# Stepwise changes to a nanobody against a Methylobacterium frigidaeris protein

The target was the effector-associated domain-containing protein of Methylobacterium frigidaeris.

Target sequence: MGPSEPGTPHGRPSPDPVVILADLFPGGPSVTGIWERAGGDPSRLDASGDGNAQWRAALGKFRRGGGGANITAESLFAVVRDEYPKYSDLPALERALASLSPR

Starting nanobody, numbered sequentially along the chain: QVQLQESGGGLVQAGGSLRLSCAASGTTSDIVQMGWYRQAPGKERELVAGILFIGYTSYADSVKSRFTISRDNAKNTVYLQMNSLKPEDTAVYYCAALLRRSGDDIYWGQGTQVTVSS

Predicted starting complex, target first:
Amino acid sequence: MGPSEPGTPHGRPSPDPVVILADLFPGGPSVTGIWERAGGDPSRLDASGDGNAQWRAALGKFRRGGGGANITAESLFAVVRDEYPKYSDLPALERALASLSPR
Amino acid sequence: QVQLQESGGGLVQAGGSLRLSCAASGTTSDIVQMGWYRQAPGKERELVAGILFIGYTSYADSVKSRFTISRDNAKNTVYLQMNSLKPEDTAVYYCAALLRRSGDDIYWGQGTQVTVSS
Repeated sequence: MGPSEPGTPHGRPSPDPVVILADLFPGGPSVTGIWERAGGDPSRLDASGDGNAQWRAALGKFRRGGGGANITAESLFAVVRDEYPKYSDLPALERALASLSPR
Repeated sequence: QVQLQESGGGLVQAGGSLRLSCAASGTTSDIVQMGWYRQAPGKERELVAGILFIGYTSYADSVKSRFTISRDNAKNTVYLQMNSLKPEDTAVYYCAALLRRSGDDIYWGQGTQVTVSS
């Protein structure tokens, strides 16, 4: 049930997207350029803390609609998929990001 | 740059078990995912099992409940425990690693043959 022992492939819990994003992009959303590439506004990001803290803050703003006019769950996922097309948990990440989006 | 060394393949009767190992060396701190793929004659290479650096595992439907991927405490050796083997599991099994900022590149081991006789 913890991160090292995930459930069955069928119906397993969505991973915390912060954990995945911080592992793939440990410098955070602004240092790596991923936020801007996804259509977000890097000037709205909190640069405090380590990459995990920065990702958590960024996704919090995203959930509230505050990450920039053009960032969506789909656009952020597409940038991640383009960077890591062979990452095995992309479907789970896609679902997790979609659940944060108000639309 | 990562080098992957597989071991543990061989010939086994149906219903038997094998354990594959894959040791990674080189710039292993950049690995975000390791896993096992297999390729049977005339078929495309397919993902069998994967383990993310953060610990999540995934399995192809055809092997779930029979195969278990795990790794050592140093996180640079992965294992595939294969139980209840069937002739259709016969394939060359490849260890694979995905690194940060590698794009669509995947690093492959040399492969190890698994043959399951009926």

All structures and binding outcomes below were predicted by computation, and none was measured experimentally.

## Step 1: V32L

V32L lengthened a CDR1 side chain that packed against target L24 and Y87. The model indicated that the change greatly weakened the interface, and the starting design remained the baseline. No reliable pose emerged. In the starting arrangement, there may have been too little room for leucine.

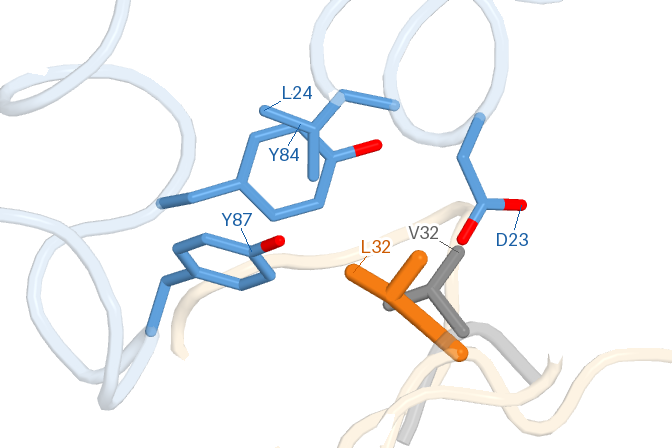
V32L near target D23, L24, Y84 and Y87, with the old side chain in gray, the new one in orange and target residues in blue. Here and below, any dashes link polar atoms that lie close in one sampled model; a bond that most other predictions lack is treated as absent in the text.

## Step 2: R100I

In CDR3, R100 formed a salt bridge with target D23, hydrogen-bonded to its backbone and rested against target P26. Relative to the baseline, R100I seemed to strongly disfavor complex formation, and it was discarded. The model could not place the binder with confidence, probably because isoleucine lacks arginine's reach and side-chain hydrogen-bond donors.

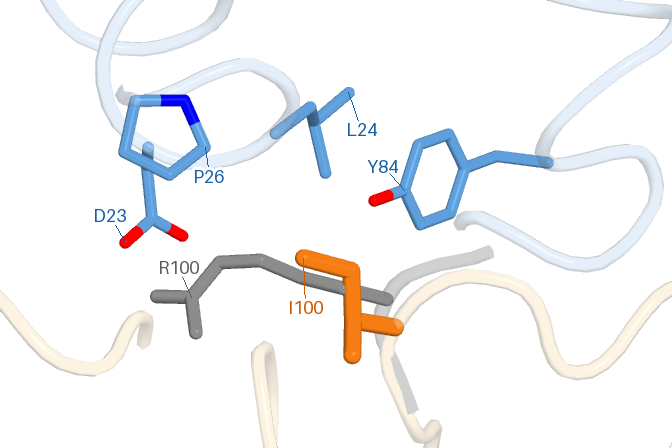
R100I with target D23, L24, P26 and Y84.

## Step 3: R100Q

R100Q replaced the same arginine, the partner of target D23 and P26, with a neutral polar residue. This binder was predicted to bind far worse than the baseline and was dropped. Its pose was also uncertain. Glutamine can donate hydrogen bonds, so the site apparently called for arginine's length or charge as well.

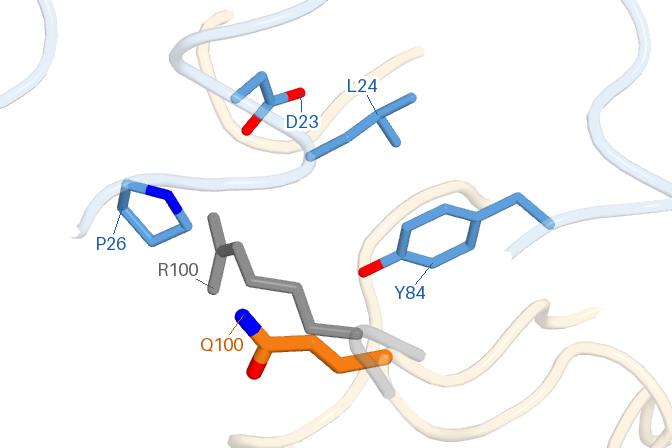
R100Q beside target D23, L24, P26 and Y84.

## Step 4: L99Y

L99Y put an aromatic ring at a CDR3 position that only grazed target Y84. Predicted affinity fell sharply, and leucine was retained. No dependable pose was obtained. The slight original contact did not explain the loss, although the larger ring may have disturbed the loop carrying R100.

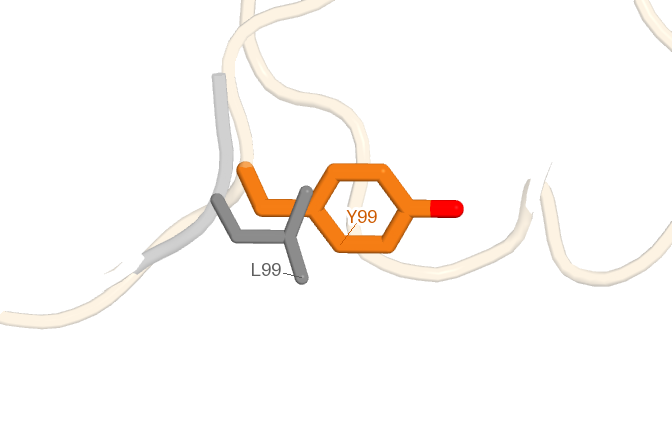
L99Y, with no target residue near enough to be drawn.

## Step 5: L52Y, S58G, R100Y and G103L

L52Y and S58G in CDR2 were combined with R100Y and G103L in CDR3. L52 had packed against target Y87 and D89, and R100 had engaged target D23 and P26. S58 had lightly touched target R12 and S88, and G103 target E83 and P85.

Together, the changes shifted predicted binding very unfavorably and were rejected. The complex had no well-defined pose. Losing R100 was a plausible contributor given steps 2 and 3, but the individual effects could not be separated.

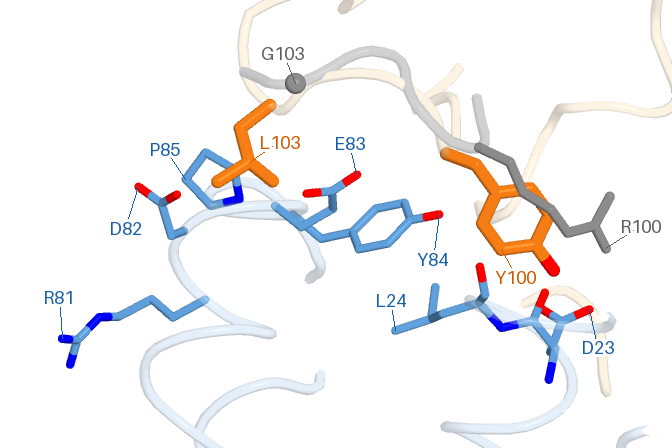
R100Y and G103L, laid onto the earlier design's pose, with target D23, L24 and R81 through P85.

## Step 6: I54G

I54G removed a CDR2 side chain that lay against V19, I20 and D23 on a target helix. The change was a predicted improvement for binding and became the baseline.

The pose shifted, and the G54 backbone hydrogen-bonded to target D23. Binder L52 gained packing against target I20 and D23, and framework L47 against target S88. Binder V32 left target Y87, while Q33 lost its bond to the target K86 backbone and its packing on S88. Removing the side chain probably let the loop settle closer to the helix.

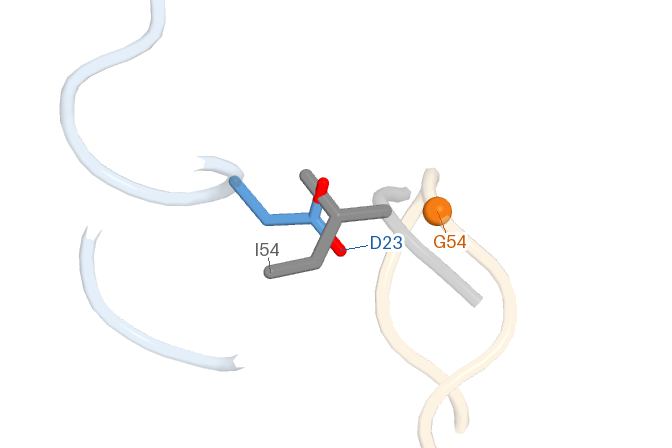
I54G and target D23, with the old binder laid onto the new pose.

## Step 7: V32L

V32L was tried again in the G54 background, where binder V32 packed against target L24 and Y84. The model indicated a stronger interface, and the change was carried forward.

L32 kept those contacts and also reached target D23. Binder R100 formed a salt bridge with D23, S58 gained a hydrogen bond to target D89, and Y56 exchanged its bond to D89 for packing. The contrast with step 1 suggested that the shifted pose had opened space for a longer hydrophobic side chain.

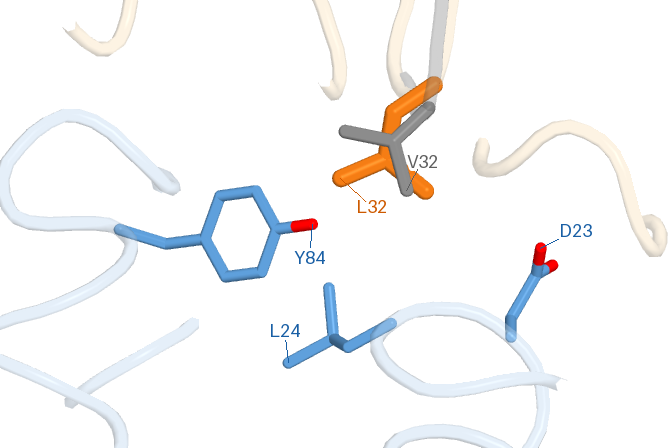
V32L with target D23, L24 and Y84.

## Step 8: Q33H, L52V, F53Y and L99N

This step combined Q33H, L52V, F53Y and L99N. Q33 had packed against target Y87 and hydrogen-bonded to the side chain and backbone of target S88. L52 had contacted target I20, D23 and Y87, whereas F53 and L99 had only brushed target D23 and Y84, respectively.

The combination seemed to strongly disfavor complex formation and was not kept. No trustworthy pose resulted. Disruption at the well-engaged positions 33 and 52 was a possible cause, though neither change was isolated.

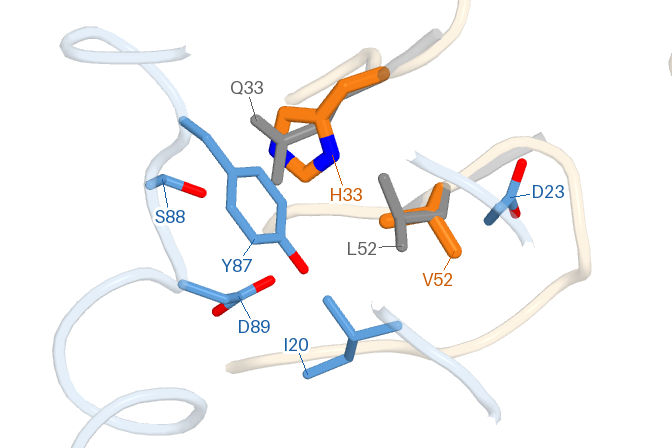
Q33H and L52V, laid onto the earlier design's pose, with target I20, D23, Y87, S88 and D89.

## Step 9: L52G

L52G deleted the CDR2 side chain that lay among target I20, D23 and Y87. The binder was expected to bind much more weakly than the baseline, so L52 stayed. The model found no convincing pose. Leucine probably filled the space between the target's helix and its Y87 loop, which glycine would leave empty.

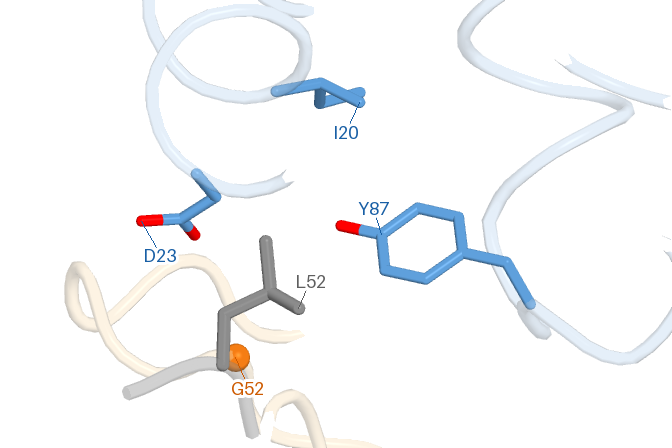
L52G among target I20, D23 and Y87.

## Step 10: Q33E

Q33E placed a negative charge on the CDR1 residue that packed against target Y87 and hydrogen-bonded to target S88. Computed affinity improved, and the variant became the baseline.

E33 preserved the glutamine's contacts. Binder Y56 regained its hydrogen bond to target D89, while S58 went from bonding with D89 to packing against it. A carboxylate may accept hydrogen bonds from S88 more strongly than an amide does, but the contacts alone did not account for the gain.

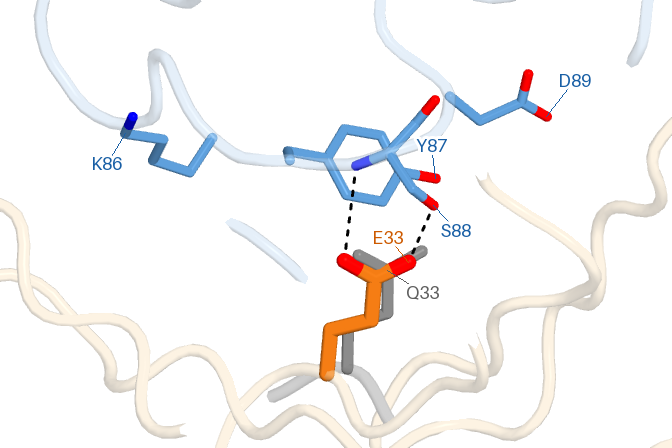
Q33E alongside target K86, Y87, S88 and D89.

## Step 11: L52N, F53N, Y56H and R101N

L52N, F53N and Y56H in CDR2 were introduced with R101N in CDR3. L52 had packed against target I20, D23 and Y87, and F53 had skimmed D23. Y56 had covered target P15, V19, I20 and D89 and hydrogen-bonded to D89, while the R101 backbone had bonded to target Y84. The set moved predicted binding far in the unfavorable direction and was discarded.

In a shifted pose, N52 hydrogen-bonded to target Y87 and D89, N53 bonded to target D23, and N101 kept the backbone bond. H56 made only marginal contact with target P15 and D89, and binder G54 lost its bond to D23. The new polar contacts apparently could not compensate for lost hydrophobic packing, although no single change could be blamed.

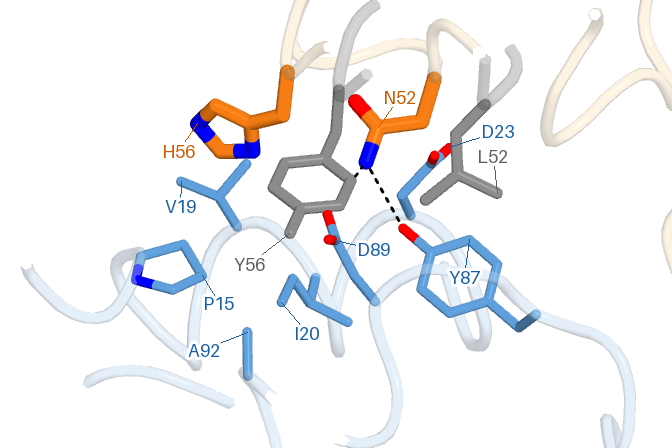
Y56H and L52N with target P15, V19, I20, D23, Y87, D89 and A92.

## Step 12: R101K

R101K altered the CDR3 residue whose backbone hydrogen-bonded to target Y84. The change was roughly neutral for predicted binding and was not adopted. K101 made no persistent contact with the target, suggesting that the backbone bond contributed little.

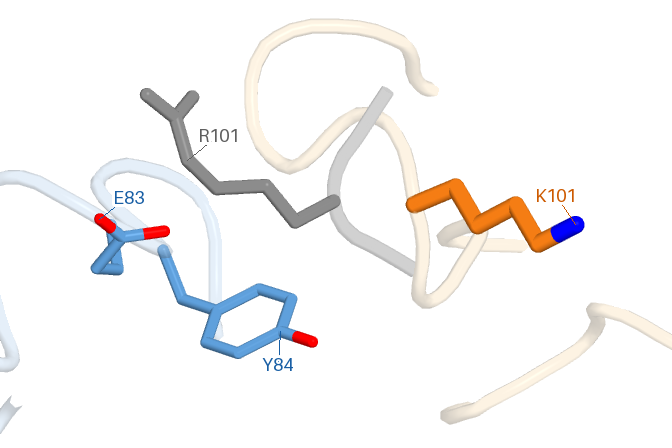
R101K near target E83 and Y84.

## Step 13: G50S

G50S added a small polar side chain at a CDR2 position in faint contact with target S88. The model indicated an interface of about the same strength, and G50 was kept. S50 hydrogen-bonded to target S88, and binder S58 to target D89. These bonds may have done little more than replace bonds to water.

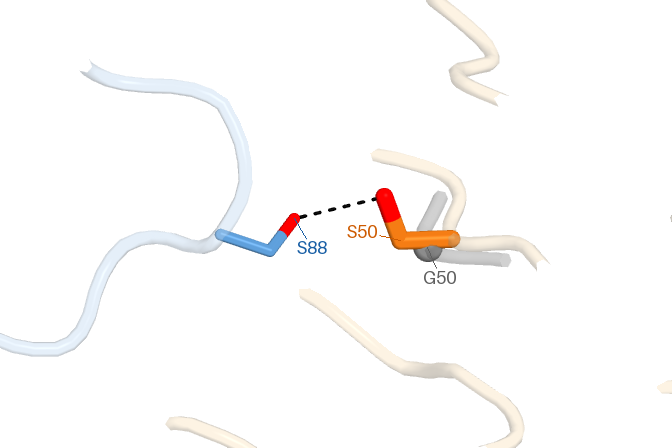
G50S next to target S88.

## Step 14: Y56R

Y56R replaced the CDR2 ring that packed against target P15, V19, I20 and D89 and hydrogen-bonded to D89. It seemed to make complex formation much less favorable and was rejected.

R56 formed a salt bridge with target D89 and still touched P15, but no longer packed against V19 or I20. Binder L52 also lost target I20, and R100 lost its salt bridge with target D23. The new charge pair was apparently a poor substitute for a ring covering this hydrophobic patch.

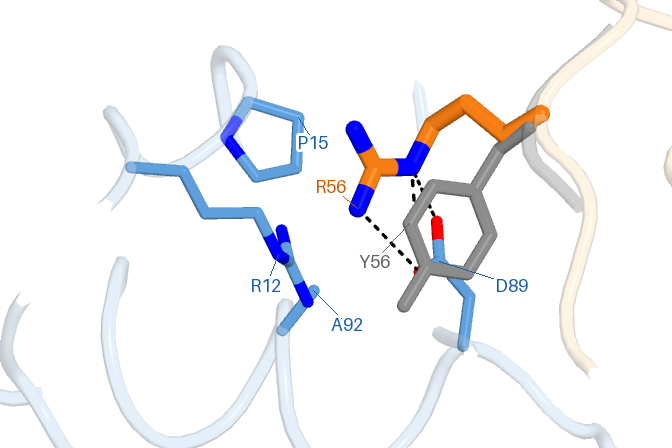
Y56R with target R12, P15, D89 and A92, showing the old binder laid onto the new pose.

## Step 15: F53V, S58N, L99D and G103P

F53V and S58N in CDR2 were combined with L99D and G103P in CDR3. S58 had packed against target D89, F53 and L99 had only grazed target D23 and Y84, respectively, and G103 had no stable contact. This binder was predicted to bind better than the baseline and replaced it.

V53 packed against target D23, N58 added a hydrogen bond to target S88, and P103 packed against target Y84, while D99 had no lasting contact. Binder R100 lost its salt bridge with D23 but gained a bond to the target L24 backbone and packing against Y84. Binder I106 reached target K86. Proline may have stiffened CDR3 in a useful shape, but the gain could be credited only to the whole set.

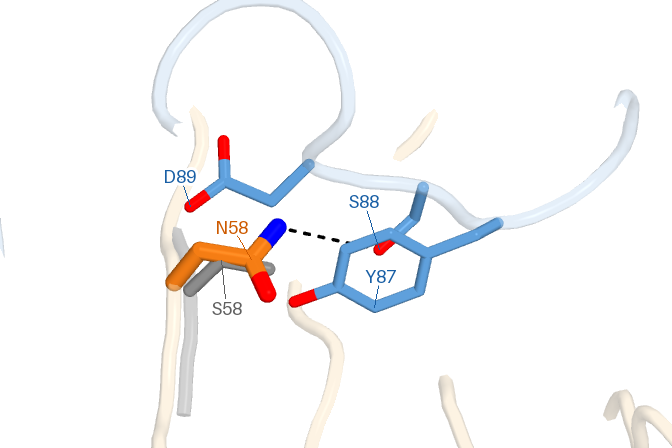
S58N with target Y87, S88 and D89.

## Step 16: D104N

D104N removed the charge from a CDR3 residue at the fringe of target P85 and K86. Predicted affinity was essentially unchanged, and the baseline stood. N104 touched the same residues just as lightly, so the charge appeared to matter little despite the neighboring lysine.

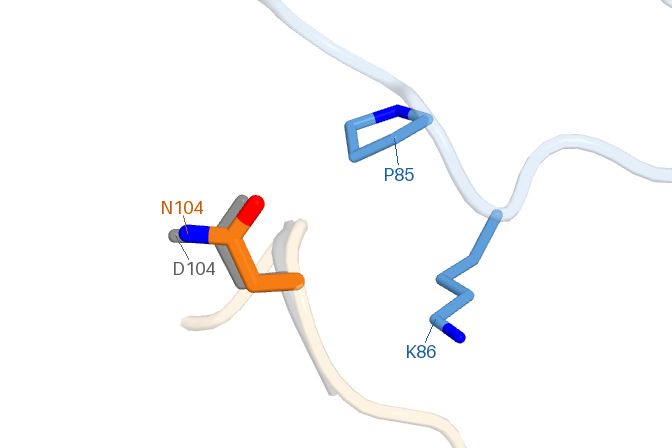
D104N beside target P85 and K86.

## Step 17: L52I

L52I moved the branch point of the side chain that packed against target I20, D23 and Y87. It produced a large unfavorable shift in modelled binding and was dropped. I52 retained target D23 and Y87 but lost I20, and binder L32 lost its contact with D23. Since the isomers are equal in size, the site seemed to depend on leucine's shape.

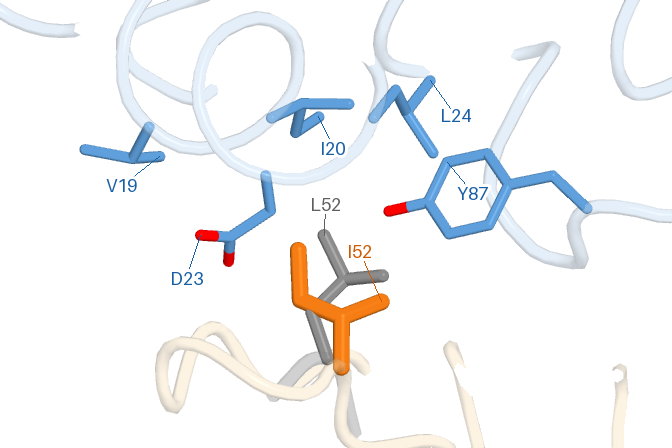
L52I among target V19, I20, D23, L24 and Y87.

## Step 18: Y56N

Y56N substituted a small amide for the ring that covered target P15, V19 and I20 and bonded to D89. This was a major predicted setback for binding, and tyrosine was retained. N56 only skimmed target P15, V19, I20 and Y87 and made no bond to D89, while binder L32 lost target D23. Asparagine was probably too short and polar to cover the patch.

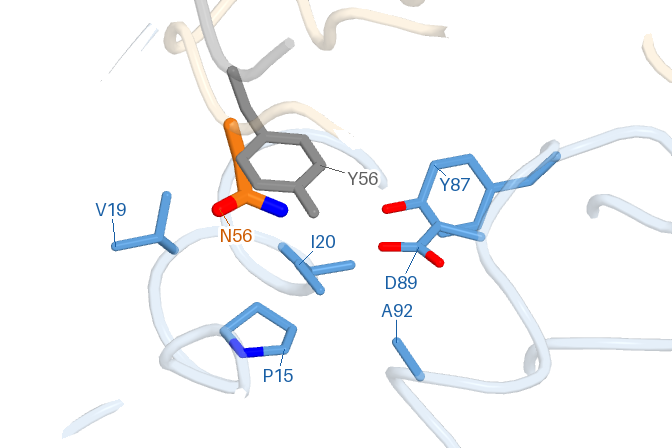
Y56N with target P15, V19, I20, Y87, D89 and A92.

## Step 19: S102N

S102N changed a CDR3 residue that had no consistent contact with the target. The model indicated that the interface remained about as strong, and the baseline was kept. N102 likewise stayed clear of the target, which probably explained the tolerance.

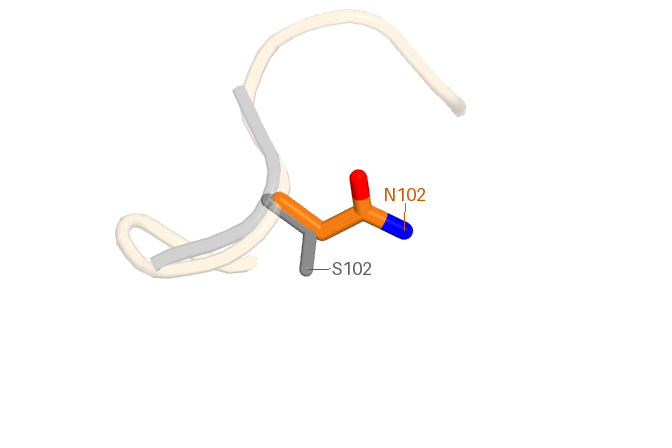
S102N, with no target residue within drawing range.

## Final design and target preferences

The best design came from step 15 and carried V32L, Q33E, F53V, I54G, S58N, L99D and G103P. It was predicted to bind far better than the starting nanobody, with a confidently modelled interface.

Final sequence: QVQLQESGGGLVQAGGSLRLSCAASGTTSDILEMGWYRQAPGKERELVAGILVGGYTNYADSVKSRFTISRDNAKNTVYLQMNSLKPEDTAVYYCAALDRRSPDDIYWGQGTQVTVSS

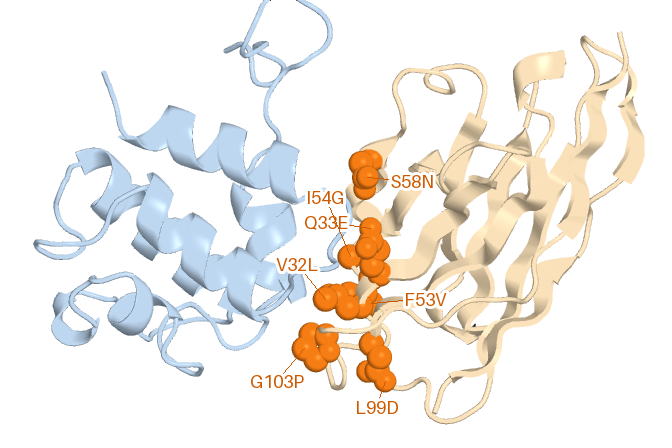
The whole final complex, with the target in pale blue, the binder in pale orange and side chains that differ from the start as orange spheres.

The predictions favored close hydrophobic packing across the target's P15, V19, I20, L24, Y84 and Y87, together with hydrogen bonds to D23, S88 and D89. On the binder, position 52 called for leucine, and position 56 for tyrosine, with its broad ring and hydroxyl. Glycine at 54 brought the backbone against target D23, and leucine at 32 helped only once that glycine was present. Glutamate at 33 suited target S88. Arginine was preferred at 100, where it ultimately bonded to the backbone of target D23 and L24. V53, N58, D99 and P103 were favored as a group.

The predictions argued against replacing binder L52, Y56 or R100, and against tyrosine at 99. The conservative changes at 101, 102 and 104 made little difference. Extra hydrogen bonds or salt bridges were not favored when they came at the cost of hydrophobic packing.